Our target is a RidA family protein from Rhodospirillales, with this sequence: MKMINHQPATVHKPFSAYALATEVQDATRWLHISGQVGADSDGNPVEGIEGQLEAIFFKLGEILKEAGMDRTNLVKITIFLTRAEDAGVMRKVRDRFMAGHLCASSLLIVAGLSSPNWLAEVEAVAAA

The binder is a nanobody, and it starts out as: EVQLVESGGGLVQAGGSLRLSCVASGITLKDDQLAWYRQPPGNERDWVATIDDEETYYADSVKGRFTVSRDNAKNTLYLQMNSLEPEDTATYYCWDYNHKIWGQGTLVTVSS

Backbone model:
Amino acid sequence: MKMINHQPATVHKPFSAYALATEVQDATRWLHISGQVGADSDGNPVEGIEGQLEAIFFKLGEILKEAGMDRTNLVKITIFLTRAEDAGVMRKVRDRFMAGHLCASSLLIVAGLSSPNWLAEVEAVAAA
Amino acid sequence: EVQLVESGGGLVQAGGSLRLSCVASGITLKDDQLAWYRQPPGNERDWVATIDDEETYYADSVKGRFTVSRDNAKNTLYLQMNSLEPEDTATYYCWDYNHKIWGQGTLVTVSS
Repeated sequence: MKMINHQPATVHKPFSAYALATEVQDATRWLHISGQVGADSDGNPVEGIEGQLEAIFFKLGEILKEAGMDRTNLVKITIFLTRAEDAGVMRKVRDRFMAGHLCASSLLIVAGLSSPNWLAEVEAVAAA
Repeated sequence: EVQLVESGGGLVQAGGSLRLSCVASGITLKDDQLAWYRQPPGNERDWVATIDDEETYYADSVKGRFTVSRDNAKNTLYLQMNSLEPEDTATYYCWDYNHKIWGQGTLVTVSS
């Protein structure tokens, strides 16, 4: 499997640490990861946006590990926040988790998630 | 044989500079997403810097001090390290995200 990020010279650079496009060639496995919310191991909401995002990315890492993958297999992530002011904290936590791996990304500010207790949700696609 | 070979490590005084090189053979680095990692003694490998096309990204601990670059004609990745501190002491590895291959590492020791 080969993963290639694209940056056309005629398109502005990414606004943060992501890729404009991630191409996957010759993948034999695909992993679609359901949106994760900021819950602890008992399913209770973690206090505050930073804690919720840390729980989310921890769970993404554990799901990838279960499939025999890691963050370098991530092709695309989609981040849902309920408050625009949390984007800075999201970038900090995401960049720590990604540790230099760049992949396709979308960030959306949404009117709400499945409960008002959730401040963020992240879904992902990985390949190998 | 496909390999990445780091060089340029050594002993340096705090505040000094070093330039690391990573030469590829058996693969072409052009268009690859490339990174430097470091492994401090007794610790795990930590991300240092990434270059993807012309875009560069840095860990907070090295921003403003380190510069990653590449020379496609020489098939070589570089790390210019300035204002070195004792906490920069580590074995430095190059990584190719596209081919999923590590170099063998080069040791940098920064004395106070």

We number sequentially along each chain, without an antibody scheme. Every structure and every effect on binding here is a computer prediction, and none is a laboratory measurement.

The site joins the target's N-terminal strand, a helix carrying R71 and T72, and loops around K13 and G100. The binder's Q33, in CDR1, and D52, in CDR2, hydrogen-bond to target N5 and, along with binder Y57, rest against target L102. CDR3 reaches target M3, T72 and H101. From the framework, Y37 hydrogen-bonds to target R71, and W47 covers target A99 and G100.

## Candidate 1

We change the binder's D to Q at position 52, Y to L at 57 and H to Y at 99, and this is predicted to be harmful. Binder Y57 lies against target A17 and L102, which leucine may cover less well. The candidate has no reliable pose, however, so its new contacts are unknown.

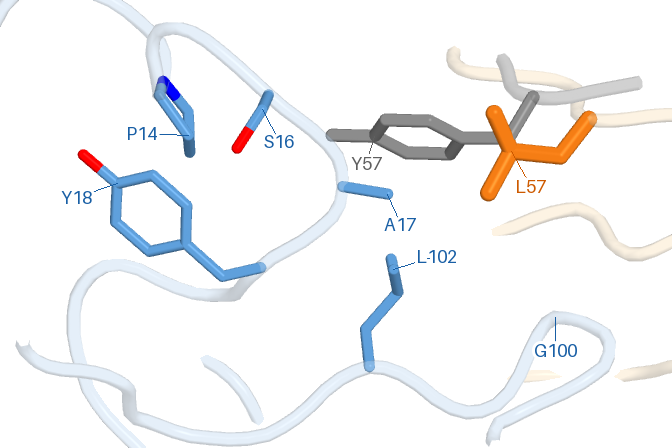
Y to L at position 57 near target A17 and L102, with the old side chain gray, the new one orange and target residues blue. Throughout, dashed lines are the polar contacts of just the one model drawn; the description keeps to bonds found in a majority of the models.

## Candidate 2

Returning to the start, we try D to L at position 52, Y to N at 97 and K to Y at 100. The set is predicted to be strongly deleterious. Leucine's side chain cannot replace the hydrogen bond from binder D52 to target N5, though without a trustworthy pose that is only one possible cause.

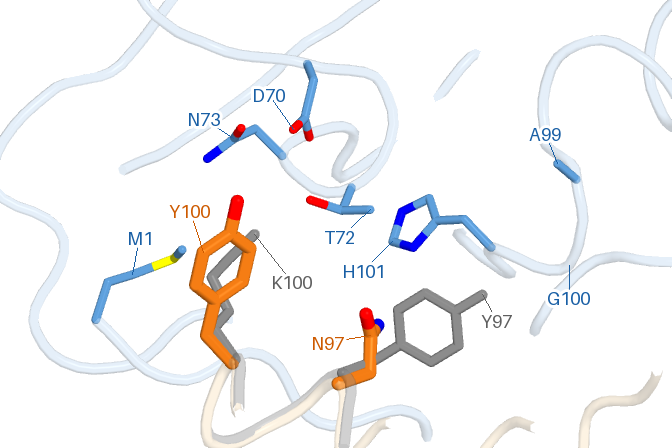
Y to N at position 97 and K to Y at 100, overlaid on the earlier pose near target T72 and H101.

## Candidate 3

Here T to D at position 50, Y to W at 97 and K to G at 100 are predicted to be very harmful together. Binder T50 hydrogen-bonds to the backbone of target G100, and binder K100 to target T72. The new arrangement is uncertain, but a charge may sit poorly against that backbone, and glycine has no side chain to offer.

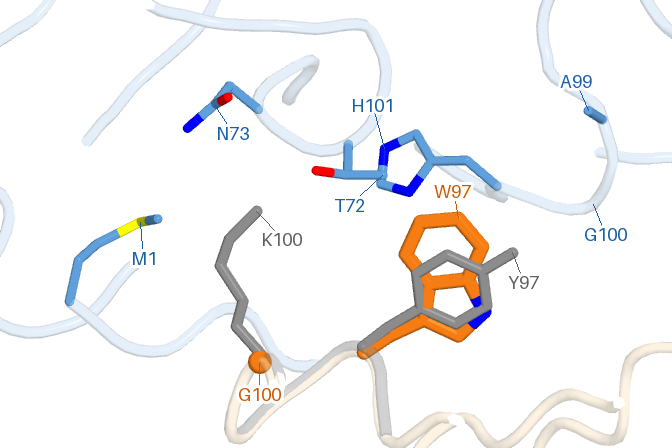
Y to W at position 97 and K to G at 100, placed on the earlier pose beside target T72 and H101.

## Candidate 4

Next come Q to K at position 33, Y to I at 57 and N to A at 98, a combination predicted to be highly deleterious. Both lost amides make hydrogen bonds: binder Q33 to target N5 and the G100 backbone, and binder N98 to the target's M3 backbone. Giving these up may explain why no dependable pose emerges.

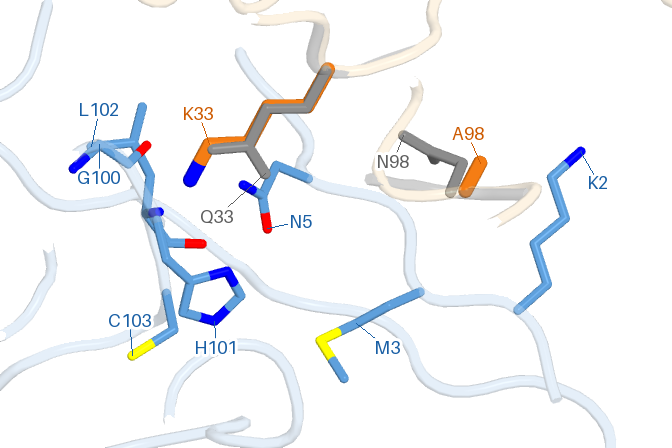
Q to K at position 33 and N to A at 98, overlaid on the earlier pose near target M3, N5 and G100.

## Candidate 5

Changing N to D at position 98, H to N at 99 and K to P at 100 is predicted to be harmful. The original CDR3 hydrogen-bonds to target M3 and T72. Proline removes the lysine's amino group and could distort the loop, although we cannot place this candidate well enough to tell.

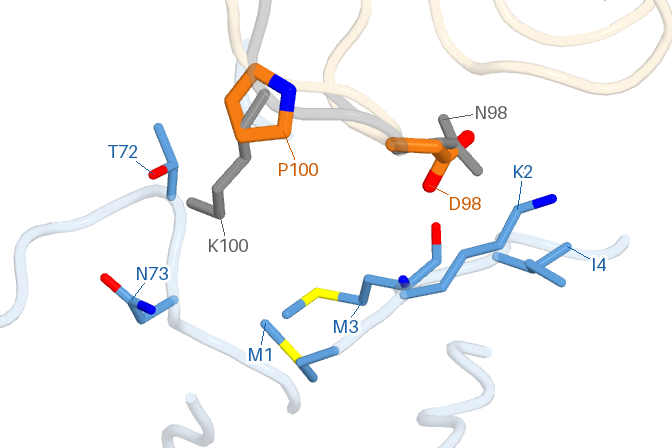
N to D at position 98 and K to P at 100, set on the earlier pose by target M3 and T72.

## Candidate 6

With D to N at position 32, E to D at 55 and Y to L at 97, the effect is predicted to be deleterious. Binder E55 forms a salt bridge with target K13, and binder Y97 leans on target T72, G100 and H101. Smaller replacements may fall short of those partners, but the new contacts are unresolved.

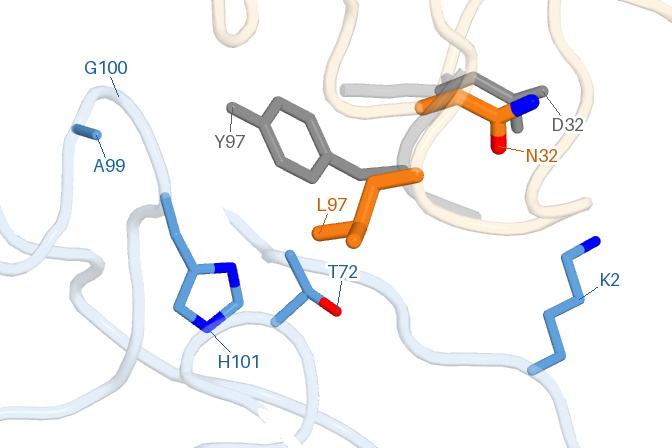
Y to L at position 97 and D to N at 32, with target K2, T72 and H101.

## Candidate 7

Now take D to G at position 52, Y to A at 57 and K to Y at 100. This is predicted to be severely harmful. There is no convincing pose, perhaps because glycine and alanine strip away much of what CDR2 presents to target N5, A17 and L102.

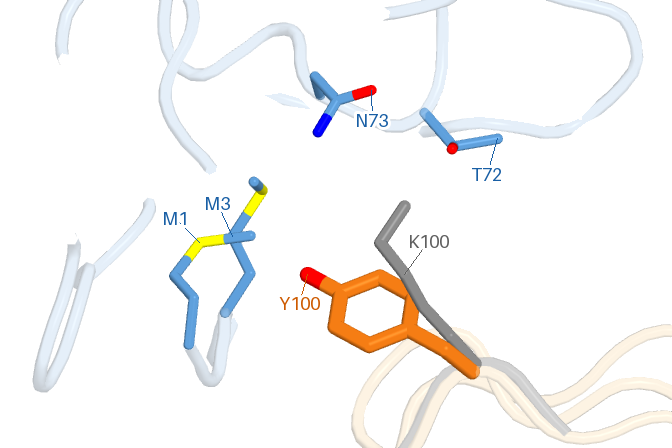
K to Y at position 100, superimposed on the earlier pose near target M1, M3 and T72.

## Candidate 8

Combining D to G at position 52, E to S at 55 and Y to H at 57 is predicted to be strongly deleterious. The binder gives up the carboxylates that engage target N5 and K13. That is a plausible cost, although its placement is too uncertain to confirm it.

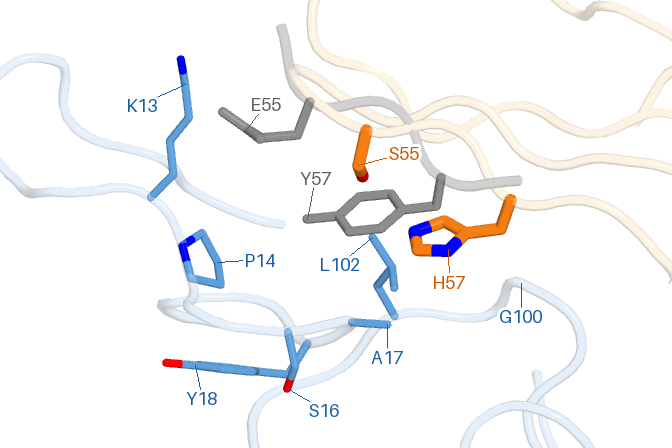
Y to H at position 57 and E to S at 55, near target K13, A17 and L102.

## Candidate 9

The pair T to F at position 50 and N to V at 98 is predicted to be very harmful. The original residues hydrogen-bond to the target backbone at G100 and M3, which neither new side chain can do. Phenylalanine may also crowd the site, though we have no reliable structure to check.

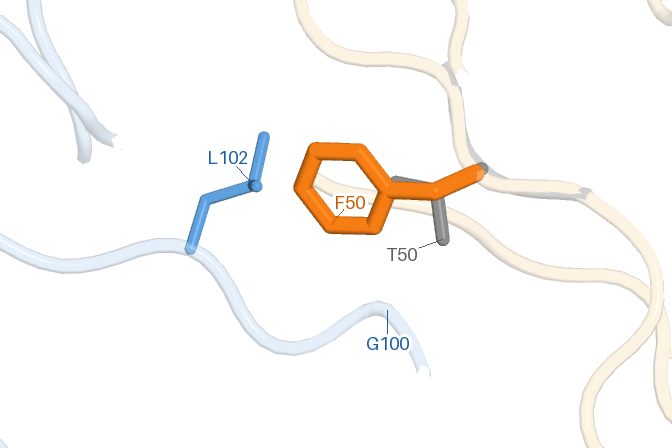
T to F at position 50, overlaid on the earlier pose beside target G100 and L102.

## Candidate 10

We try T to V at position 50, D to Q at 52 and Y to R at 57, which is predicted to be highly deleterious. Valine lacks threonine's hydroxyl, and arginine could bring charge to the nonpolar target residues A17 and L102. With the pose in doubt, both explanations are conjecture.

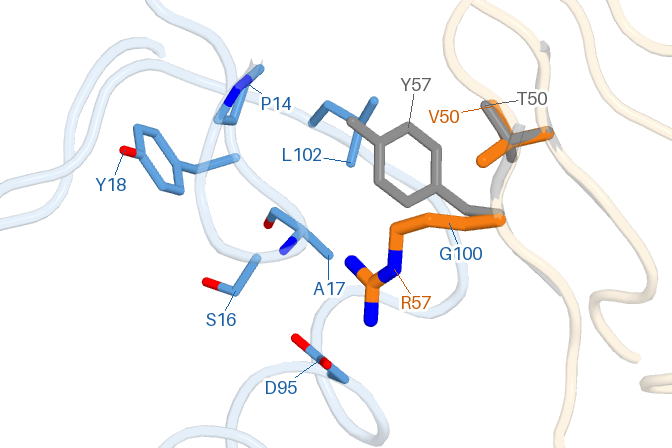
Y to R at position 57 and T to V at 50, placed on the earlier pose near target A17, G100 and L102.

## Candidate 11

Together, D to L at position 53 and E to D at 55 are predicted to be severely harmful. Binder D53 only grazes target Q7, while binder E55 pairs with target K13. Removing one acid and shortening the other may weaken attraction to that lysine, but no clear pose results. The start remains the best design so far.

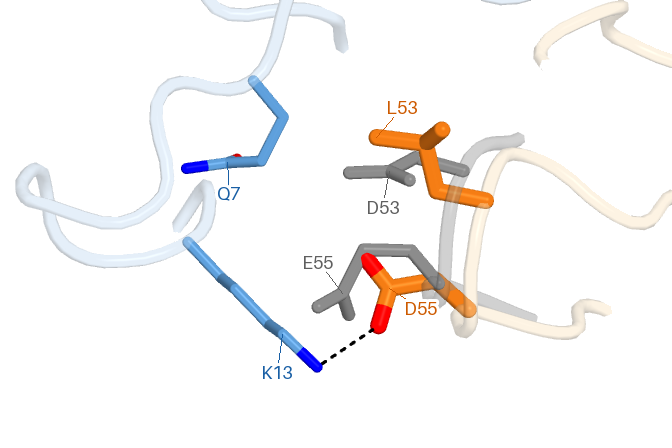
E to D at position 55 and D to L at 53, with target Q7 and K13.

## Candidate 12

Now we change E to R at position 55, Y to N at 97 and H to Y at 99. This is predicted to be strongly beneficial, and it becomes the best design so far.

Binder R55 gives up the salt bridge, but lies along target K13 and P14 and hydrogen-bonds to the backbone of target S16 and Y18. Arginine's long reach and hydrogen-bond donors plausibly suit exposed carbonyls in this loop. Binder Y99 presses against target K2 and hydrogen-bonds to it, where histidine hardly made contact, while binder N97 only brushes the target.

Elsewhere, binder D53 picks up a salt bridge to target K13, and binder Q33 trades its earlier hydrogen bonds for one to the target's L102 backbone. Binder Y37 loses its bond to the target's A99 backbone. With so much shifting, no single change can claim the gain.

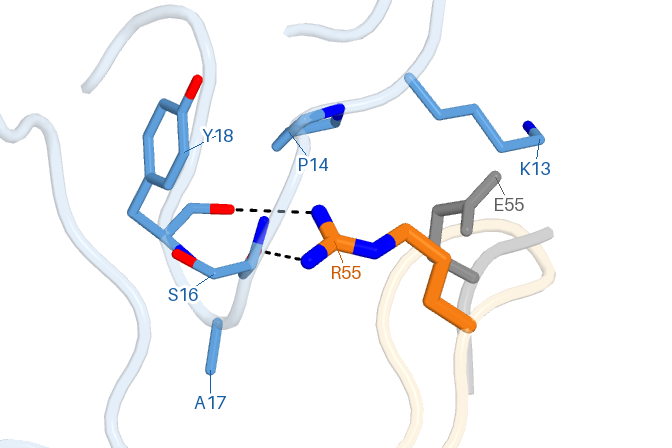
E to R at position 55, with target K13, P14, S16 and Y18.

## Candidate 13

On that design, E to G at position 54, Y to F at 57 and Y to L at 99 are predicted to be helpful, and we carry all three forward. Binder F57 still meets target A17 and L102, suggesting that the ring is enough. Binder L99 stays against target K2 without the hydrogen bond. Binder G54 makes no lasting contact, but its flexibility may allow the new hydrogen bond from the binder's D53 backbone to target K13.

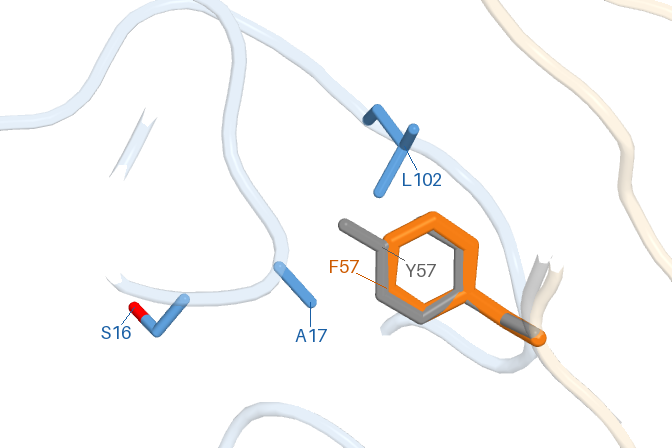
Y to F at position 57, beside target S16, A17 and L102.

## Candidate 14

Adding D to Q at position 52 and D to Y at 53 is predicted to be beneficial, giving a new best design so far. Binder Q52 keeps the hydrogen bond to target N5 and now nestles against it, leaving target L102, which binder T50 takes up. Binder Y53 loses the salt bridge but retains its backbone bond to target K13. It also stretches along target N5, H6 and Q7 and hydrogen-bonds to the N5 backbone. Broader coverage of this strand may outweigh the lost charge pair.

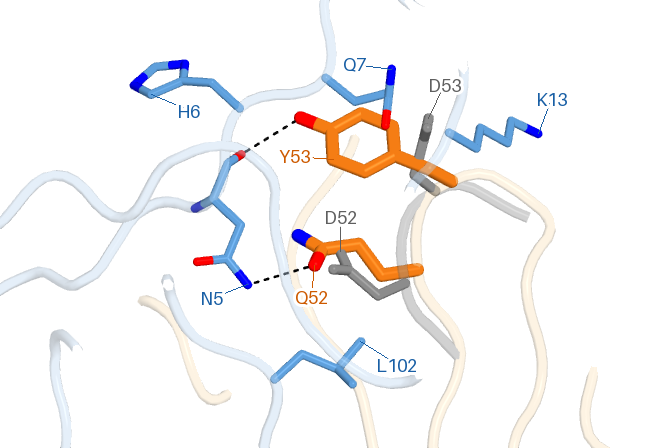
D to Y at position 53 and D to Q at 52, with target N5, H6, Q7 and K13.

## Candidate 15

Changing Y to D at position 53, R to E at 55 and N to Y at 97 restores three starting residues and is predicted to be very harmful. Binder E55 regains its salt bridge to target K13, and binder Y97 again meets target T72 and H101. Yet the bonds to the target's S16 and Y18 backbone vanish, as does position 53's hold on target N5 and H6. Those contacts appear to be worth more, and we keep candidate 14.

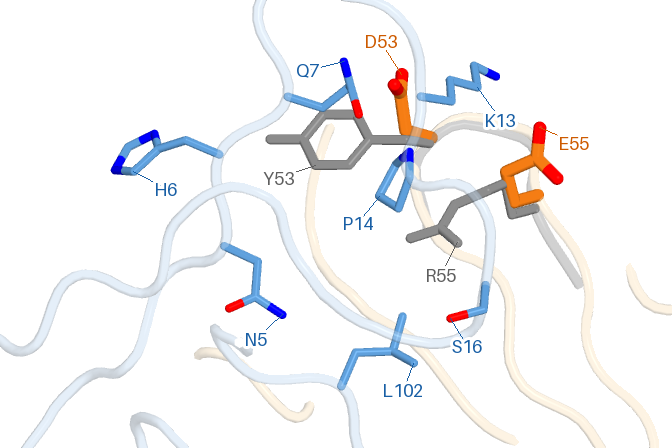
Y to D at position 53 and R to E at 55, near target N5, Q7, K13 and S16.

## Candidate 16

We try Q to F at position 33, R to K at 55 and K to D at 100, a set predicted to be strongly deleterious. Each original residue hydrogen-bonds to target backbone: Q33 at L102, R55 at S16 and Y18, and K100 at T72. Phenylalanine and aspartate lack side-chain donors, and lysine lacks arginine's forked tip. Any of these could matter, since no firm pose shows us the new contacts.

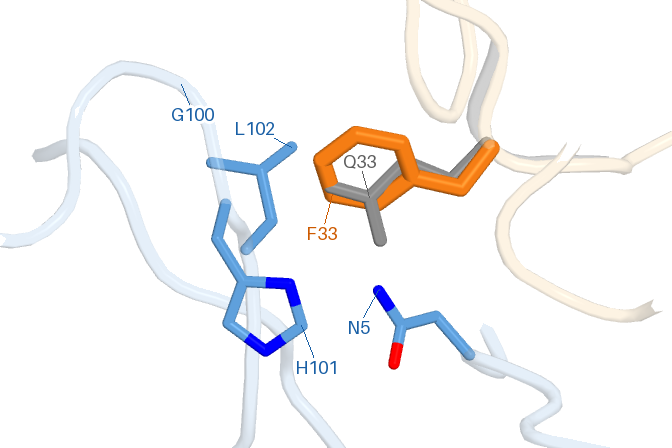
Q to F at position 33, overlaid on the earlier pose near target N5 and L102.

## What the target asks for

The overall best is candidate 14, predicted to bind far better than the start, with a confidently modelled interface: EVQLVESGGGLVQAGGSLRLSCVASGITLKDDQLAWYRQPPGNERDWVATIQYGRTFYADSVKGRFTVSRDNAKNTLYLQMNSLEPEDTATYYCWDNNLKIWGQGTLVTVSS

It differs from the start by Q52, Y53, G54, R55, F57, N97 and L99.

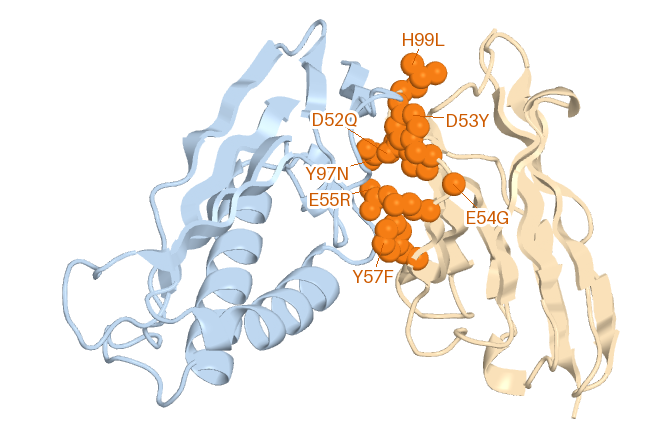
The whole final complex, with the target pale blue, the binder pale orange and side chains that differ from the start as orange spheres.

The predictions favor a CDR2 with an amide at position 52 for target N5, an aromatic hydrogen-bonding residue at 53 along the strand, arginine at 55 for the S16 and Y18 backbone, and an aromatic ring at 57 over target A17 and L102. Around these, they favor keeping the binder's polar Q33, Y37, T50, N98 and K100, with hydrophobic support from W47 on the target's G100 loop and L99 on target K2.

They disfavor combinations that shrink position 57, replace T50 or Q33, or remove the binder's K100. Because the changes come in groups, these preferences depend on context: Q52, N97 and Y99 each appear in both helpful and harmful sets. Overall, the predictions favor hydrogen bonds to this target's backbone, supported by close packing, even at the expense of a salt bridge to its K13.